The surface that the binder covers on its target, a Zn-ribbon domain-containing OB-fold protein, is a largely hydrophobic patch of strands and loops, dotted with polar side chains and exposed backbone. The binder, a 69-residue miniprotein, lays its third helix across this patch and reaches the edges with its loops.

Target sequence: MTAEFLHILHTMTLTWRYGTSWYFAEFMRALRDERRILGLRCPVCGWVYLPPRPVCGNCYAEMHDWVPVQDTGTVRAFTVVHIPIVDPATGVPRRTPYGMALIQLDGADTTLNHYLAENDPDRLHLGMRVRAVWREERTGTLADIVHFVDVRRDA

Starting binder sequence: GLTVKEHIERALDFMNENFGYDFDADEVIDEGKEKYGLSEEEILLDAIFVIQLLAQFTGIDATFEFEDS

The predicted pose of the binder on its target:
């Protein structure tokens, strides 16, 4: 196992089980109607969870404090995926390979798993700065973001 | 514990059952190794990334642990 693989796997296990199974009307409305991303802040430790979850993983406190999170962030882990899927947002097969990352959005203490526009492993790096590209028609899920793009052209 | 291949099988079964795919684990592994030069660990990482993304997009509560801590 390479050091890069172990780092990615460790990052995945730290962010696994964050909540997308919960219906949050405020979160969904902000995404759909305003192209705004909201996280939930723990009243005890102050961690901001994005994706939001109802209970803090550190403190087990219920979280009710919605705070803004930016649509820019930093890549903390990435991979180039070779498994062909039908994109659930569009119903269209996604051409392999495609880039994916764990992205810490500015203002969040957790990471978001999402597509990258870039699929060339030589152009992907840890610490890479990215910005969301928003879908025109939105439903109130994180699929309202098409993918993230590199904000730096010659980084 | 499970082997890396057994984790891949579980991940692909999860995708088939919850998202309507029809992956065969031996075919996915053979293609990843032969066509892309991937190790089984890299194939597993791809599958875990996809599961997490699909769960986020559909709201399905997914739990798939490779390392417990």

Every structure and outcome here is a computed prediction, untested by experiment. Each step makes substitutions in the binder and is compared with the parent sequence, meaning the best design so far. Substitutions made together share one outcome.

Problem: Which direction does predicted binding move with arginine in place of Tyr21 and tyrosine in place of Phe66?

Solution: Sharply downward, so the parent sequence stays. Arg21 keeps the hydrogen bond to the backbone of target Val86 but loses the ring's packing on target Ile85. Tyr66 leaves target Leu9, and the binder shifts. Both replacements are more polar, which may suit these hydrophobic partners poorly.

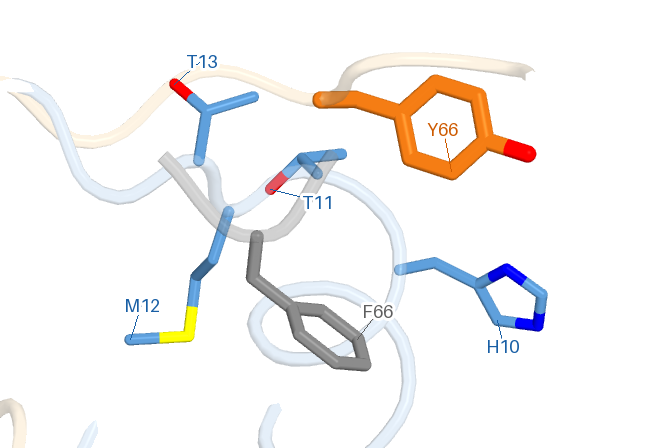
Tyrosine (orange) in place of Phe66 (gray, from the old binder laid onto the new pose), near target His10, Thr11, Met12 and Thr13 (blue). The close-ups each come from a single predicted structure, whose polar contacts are dashed; the text counts only contacts that most of the models share.

Problem: Classify the variant with tryptophan in place of Phe23 and phenylalanine in place of Leu45 as affinity-enhancing, affinity-reducing or neutral in the prediction.

Solution: Strongly affinity-reducing, and it is dropped. Phe23 normally rests on target Ile83 and Pro84, and Leu45 on target Phe5 and Ile8. The larger side chains may crowd these sites, but the variant has no reliable placement from which to judge.

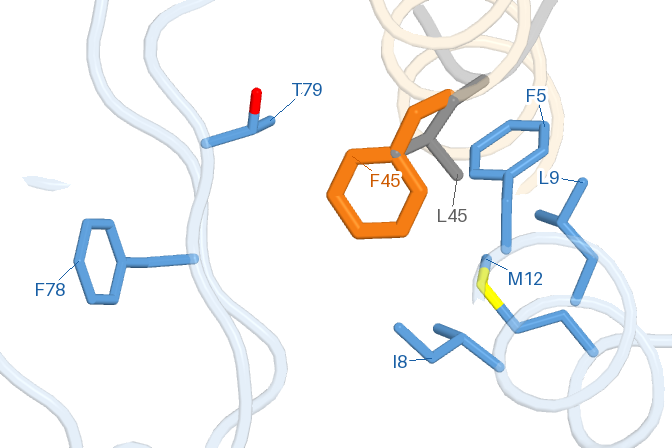
Phenylalanine in place of Leu45, with target Phe5, Ile8, Leu9, Met12, Phe78 and Thr79.

Problem: Can glutamine in place of Gly59 and valine in place of Phe64 be regarded as beneficial for predicted engagement of the target?

Solution: No, the pair is highly detrimental and is discarded. Val64 still meets target Trp16, and Gln59 makes only glancing contacts. The binder shifts, and its Asp46 loses a hydrogen bond to target Thr79. Glycine permits backbone shapes that glutamine resists, so a disturbed loop is one possible cause.

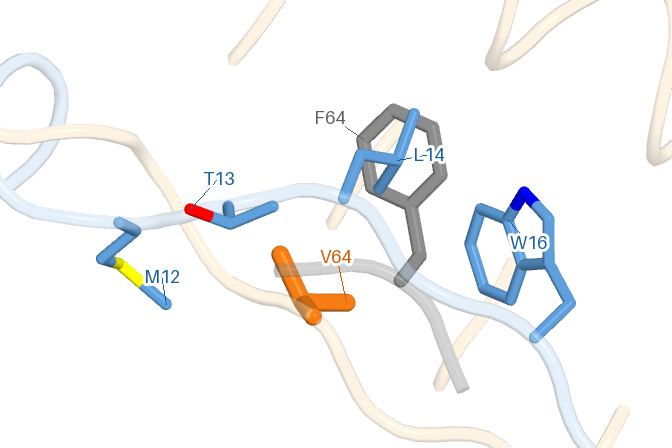
Valine in place of Phe64, with target Met12, Thr13, Leu14 and Trp16.

Problem: Which way does modelled binding move with valine in place of Phe64 and leucine in place of Phe66?

Solution: Downward, leaving the parent sequence unchanged. The two rings pack on target Trp16 and Leu9 respectively, whereas their replacements only graze these residues. The smaller side chains probably leave this hydrophobic edge less well covered.

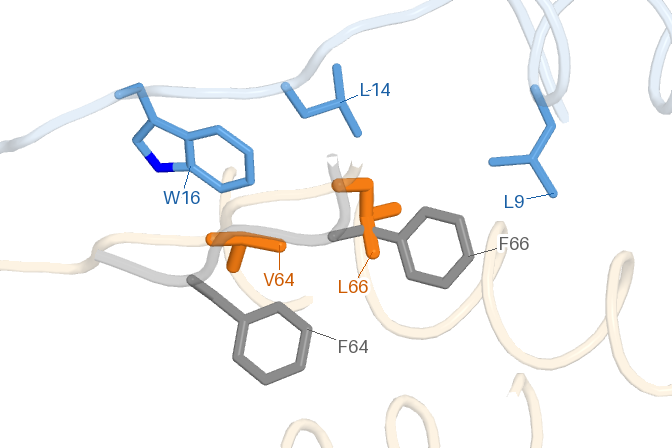
Valine in place of Phe64 and leucine in place of Phe66, with target Leu9, Leu14 and Trp16.

Problem: Is the variant with isoleucine in place of Leu45 and glutamate in place of Gln56 expected to be affinity-enhancing, affinity-reducing or neutral?

Solution: Neutral, so it is not adopted. Ile45 covers target Phe5 and Ile8 as leucine does. Glu56 keeps the hydrogen bond to the backbone of target Asn113 and adds packing on target Pro51, while binder Gln52 loses its bond to Asn113. Similar shapes seem to do similar work.

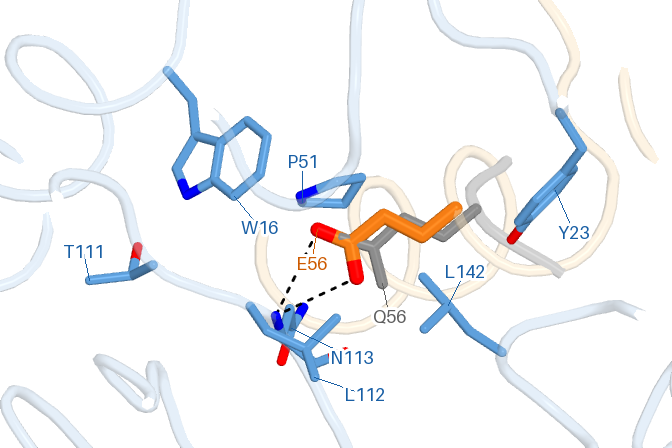
Glutamate in place of Gln56, with target Pro51, Leu112, Asn113 and nearby residues.

Problem: Are methionine in place of Asp46 and proline in place of Ala62 predicted to benefit engagement?

Solution: No, they are detrimental and are set aside. Asp46, on the third helix, hydrogen-bonds to target Thr79 and the backbone of target His82. Methionine packs along the same stretch but makes neither bond. Pro62 loses a faint loop contact, and the binder shifts. The lost polar anchor is a plausible cause, though proline may also distort its loop.

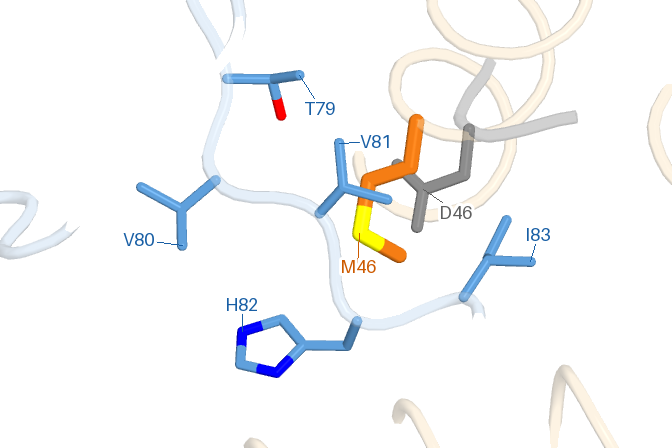
Methionine in place of Asp46, with target Thr79 through Ile83.

Problem: Where does computed binding go with tyrosine in place of Phe49 and asparagine in place of Glu67?

Solution: Nowhere; it stays about flat, and the parent sequence stands. Tyr49 fills much the same pocket as phenylalanine, against target Phe78, Thr79, Met100, Ala101 and Leu102. Its hydroxyl appears tolerated but finds no partner. Position 67 has no lasting target contact in either form.

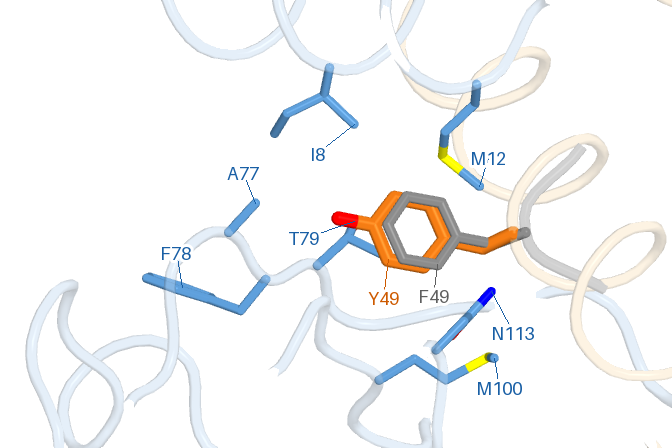
Tyrosine in place of Phe49, with target Ile8, Met12, Ala77, Phe78, Thr79, Met100 and Asn113.

Problem: Classify the predicted effect on affinity of asparagine in place of Gly32 and glutamate in place of Asp61.

Solution: Affinity-enhancing, and this variant becomes the parent sequence. Asn32, on the second helix, now brushes target His82, while loop residue 61 trades a faint contact with target Ser21 for one with Tyr18. Binder Val50 gains packing on target Tyr98, but Asp46 loses its bond to the His82 backbone. These mixed changes do not clearly explain the gain.

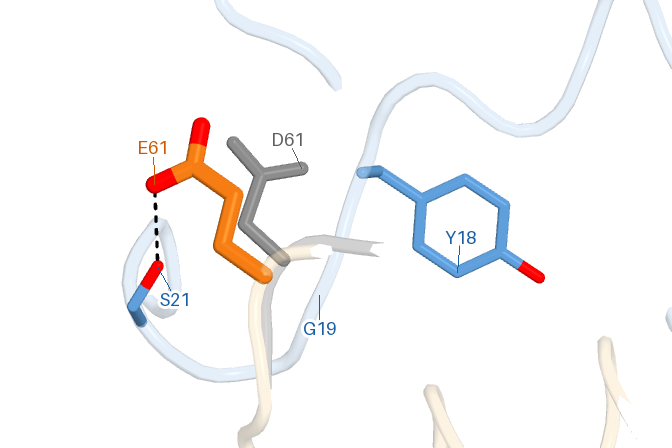
Glutamate in place of Asp61, with target Tyr18, Gly19 and Ser21.

Problem: Can tryptophan in place of Ala47 and methionine in place of Leu53 be expected to help engagement?

Solution: No, they are highly detrimental and are not kept. Trp47 presses on target Ile83, which alanine hardly reaches, and Met53 holds target Met100 and Tyr115 but loses His114. The binder shifts, and its Phe23 comes off Ile83. The bulky tryptophan may be displacing an existing contact.

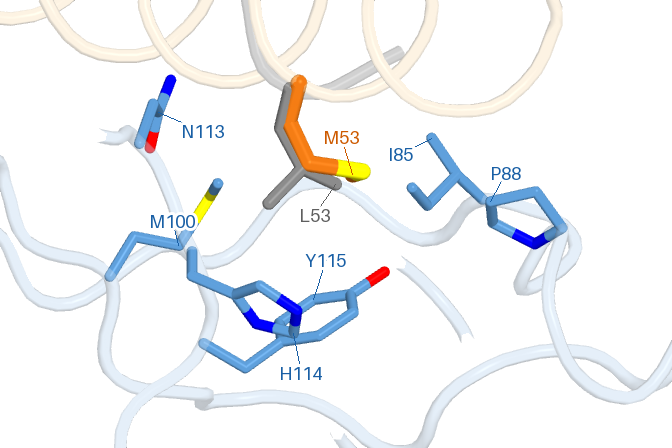
Methionine in place of Leu53, with target Ile85, Pro88, Met100, Asn113, His114 and Tyr115.

Problem: Which direction does predicted binding move with glutamine in place of Tyr21 and tyrosine in place of Leu53?

Solution: Upward, making this the new parent sequence. Tyr53 keeps leucine's packing on target Met100, His114 and Tyr115, extends to Ile85, Asn113 and Leu142, and hydrogen-bonds to Asp87. A ring with a polar tip seems well suited to a hydrophobic site with an acid at its rim. Gln21 preserves both the packing on target Ile85 and the bond to the Val86 backbone. The pose also shifts, letting binder Asn32 bond to the backbone of target His82, so the credit cannot go to Tyr53 alone.

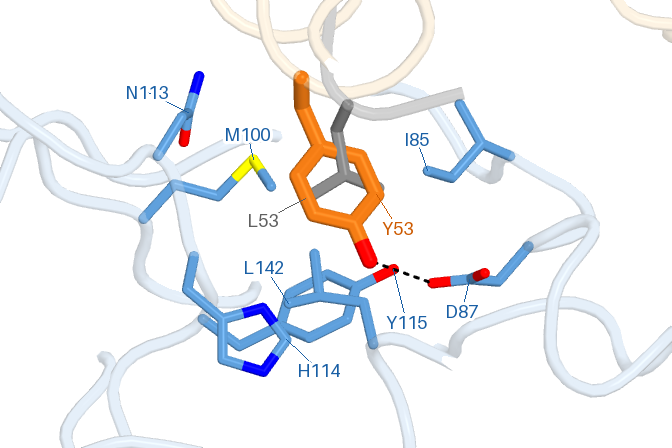
Tyrosine in place of Leu53, with target Ile85, Asp87, Met100, Asn113, His114, Tyr115 and Leu142.

Problem: Classify the variant with leucine in place of Val50 and isoleucine in place of Phe64 by its modelled effect on affinity.

Solution: Neutral, and the parent sequence is retained. Leu50 adds target Ile83 and Tyr98 to valine's partners, Val81 and Ile85. Ile64 packs on target Met12 and Leu14, as Phe64 does in this parent. Losses elsewhere, including the bond from binder Tyr36 to target Thr96, may offset the added packing.

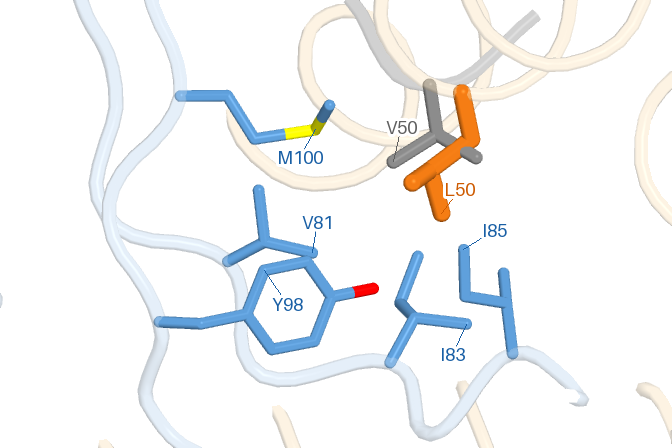
Leucine in place of Val50, with target Val81, Ile83, Ile85, Tyr98 and Met100.

Problem: Do proline in place of Ala25 and glutamate in place of Gln52 count as beneficial for predicted engagement?

Solution: No, they are inconsequential and are left behind. Position 25, on the second helix, makes no steady contact either way. Glu52 gives up glutamine's hydrogen bond to target Asn113, which suggests that this bond is dispensable.

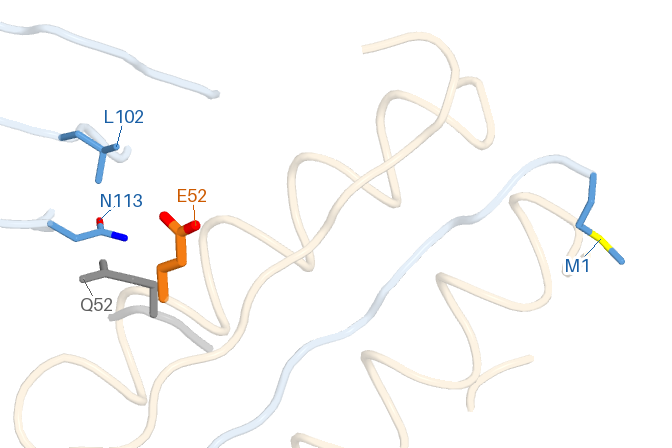
Glutamate in place of Gln52, with target Met1, Leu102 and Asn113.

Problem: Which way is binding expected to move with glutamine in place of Glu42 and isoleucine in place of Phe64?

Solution: It stays about level, so nothing carries forward. Gln42, on the third helix, gains a hydrogen bond to target Thr79, while Ile64 this time slips off target Met12 and Leu14. The gain and loss may cancel, or both may matter little.

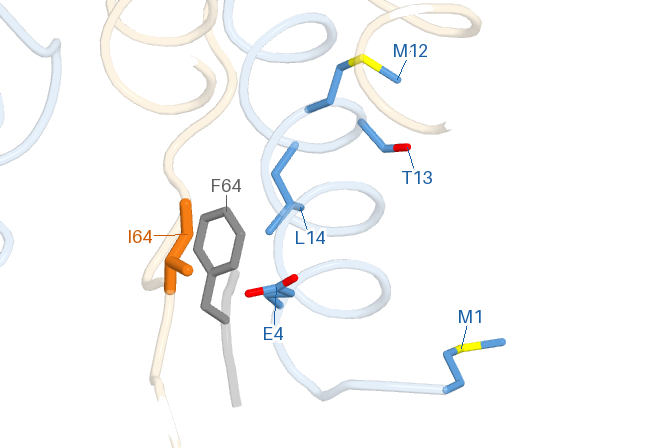
Isoleucine in place of Phe64, with target Met1, Glu4, Met12, Thr13 and Leu14.

Problem: Are leucine in place of Val50 and valine in place of Ile60 predicted to enhance affinity, reduce it or be neutral?

Solution: Neutral, with no change of parent sequence. Leu50 again reaches target Ile83 and Tyr98, and Val60, in the final loop, keeps target Trp16 while adding Tyr18. Binder Leu12 comes off Ile83, so hydrophobic contact may be partly redistributed rather than gained.

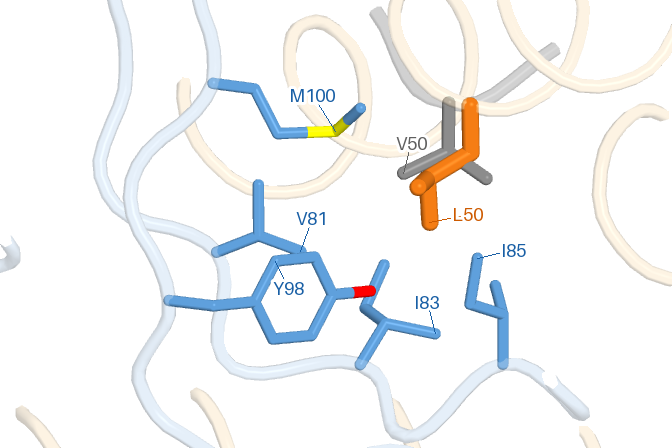
Leucine in place of Val50, with target Val81, Ile83, Ile85, Tyr98 and Met100.

Problem: Can leucine in place of Val50 and glutamate in place of Gln52 be regarded as beneficial for modelled engagement?

Solution: No, the pair is inconsequential and is not taken up. Leu50 broadens its packing as before, Glu52 again forgoes the bond to target Asn113, and binder Asp46 loses its hydrogen bonds to target His82. Leucine at 50 has now brought no net gain with any companion substitution.

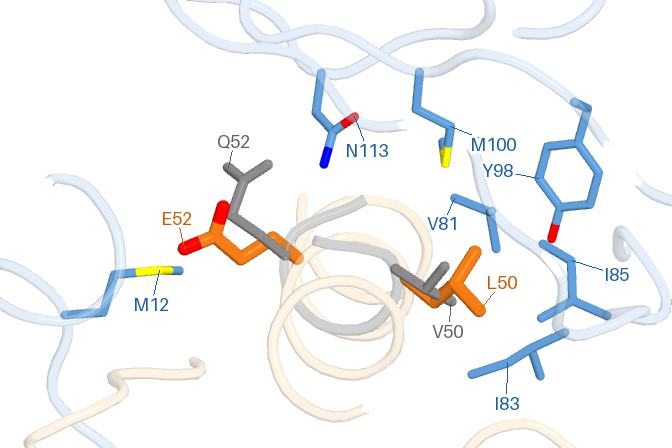
Leucine in place of Val50 and glutamate in place of Gln52, with target Val81, Ile83, Ile85, Tyr98 and Asn113.

Problem: Which direction does computed binding take with lysine in place of Arg10 and valine in place of Ala62?

Solution: Neither; it is about flat, and the parent sequence holds. On the first helix, Lys10 loses arginine's hydrogen bond to the backbone of target Met12. Val62 gains packing on target Leu14. This looks like an even trade at the edge of the interface.

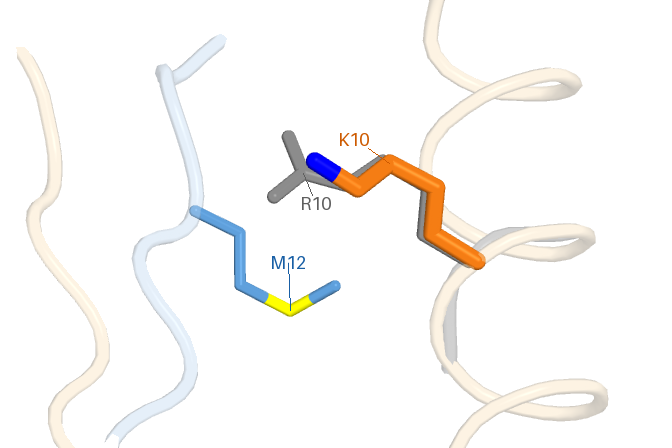
Lysine in place of Arg10, with target Met12.

Problem: Classify the expected effect on affinity of valine in place of Gln21 and phenylalanine in place of Leu54.

Solution: Strongly affinity-reducing, so the variant is dropped. Val21, short and nonpolar, loses both the packing on target Ile85 and Val86 and the bond to the Val86 backbone. Phe54 spreads from target Pro88 onto Ile85 and Asp87, while binder Phe23 comes off Ile85. The lost anchor, crowding by the new ring, or both could be responsible.

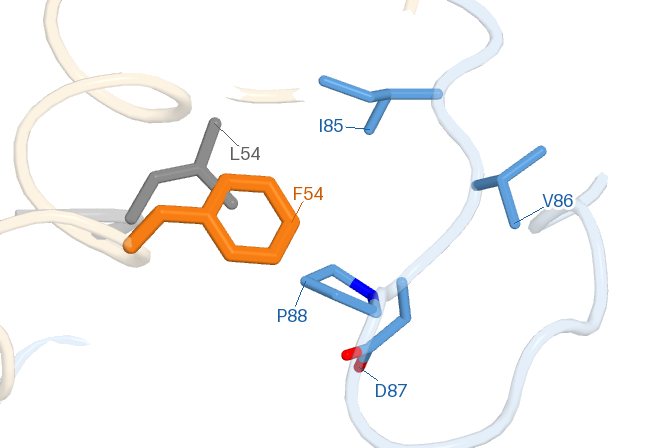
Phenylalanine in place of Leu54, with target Ile85, Val86, Asp87 and Pro88.

Problem: Are glycine in place of Val50 and phenylalanine in place of Glu65 beneficial for predicted engagement?

Solution: No, they are inconsequential, and the parent sequence remains. Gly50 gives up valine's packing on target Val81 and Ile85, and Phe65 leaves target Thr13. Binder Met15 and Val28 gain contact with target Ile85 and Ile83 respectively, which may compensate for the missing side chain.

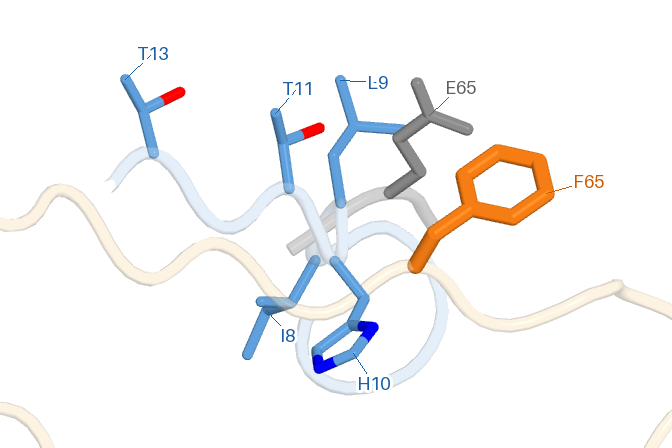
Phenylalanine in place of Glu65, with target Ile8, Leu9, His10, Thr11 and Thr13.

Problem: Where does modelled binding move with valine in place of Ile48 and arginine in place of Ser69?

Solution: Nowhere to speak of, so neither is kept. The shorter Val48 loses packing on target Phe5 and Met12, and the terminal Arg69 only skims target His7 and His10. A new backbone hydrogen bond between binder Glu61 and target Thr15 may make up the difference.

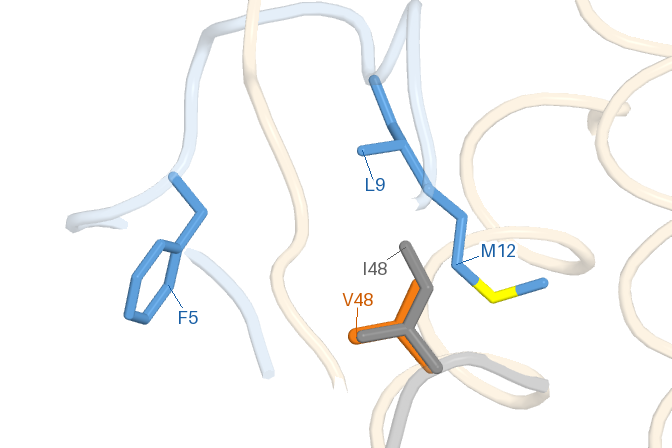
Valine in place of Ile48, with target Phe5, Leu9 and Met12.

The best design overall carries glutamine in place of Tyr21, asparagine in place of Gly32, tyrosine in place of Leu53 and glutamate in place of Asp61. It is predicted to bind far better than the starting binder, with a confidently modelled interface.

Final binder sequence: GLTVKEHIERALDFMNENFGQDFDADEVIDENKEKYGLSEEEILLDAIFVIQYLAQFTGIEATFEFEDS

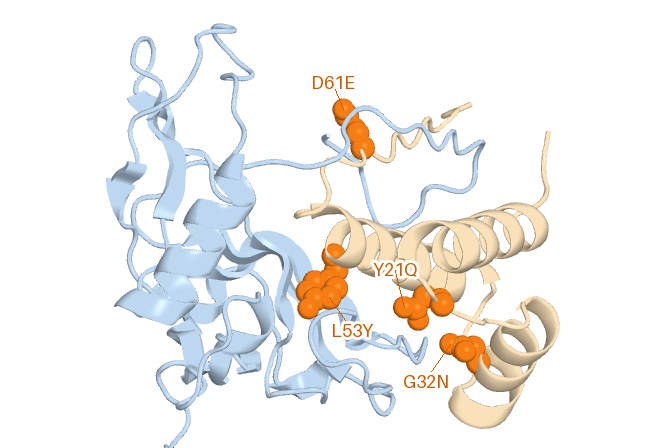
The whole final complex, with the target pale blue, the binder pale orange and the side chains that differ from the start as orange spheres.

Against this target, the predictions favor a helix with aromatic residues at its center. Binder position 49 takes phenylalanine or tyrosine in the pocket around target Phe78, Met100 and Leu102. Position 53 is best served by tyrosine, which packs on target His114 and Tyr115 and bonds to Asp87. In the adjoining loop, Phe57 covers target Phe24, Phe27 and Leu142, although it is never varied.

Around this core, the favored designs have polar anchors: aspartate at binder position 46 for target Thr79, asparagine at 32 beside target His82, and a residue at 21, such as glutamine, that both packs on target Ile85 and bonds to the Val86 backbone. Leucine or isoleucine suits position 45, and positions 48, 50, 52 and 56 tolerate the changes tried.

The predictions argue against added bulk at binder positions 23, 45, 47 and 54, against arginine or valine at 21, against methionine at 46, and against trimming both Phe64 and Phe66. Each warning rests on paired substitutions, so the individual blame remains uncertain.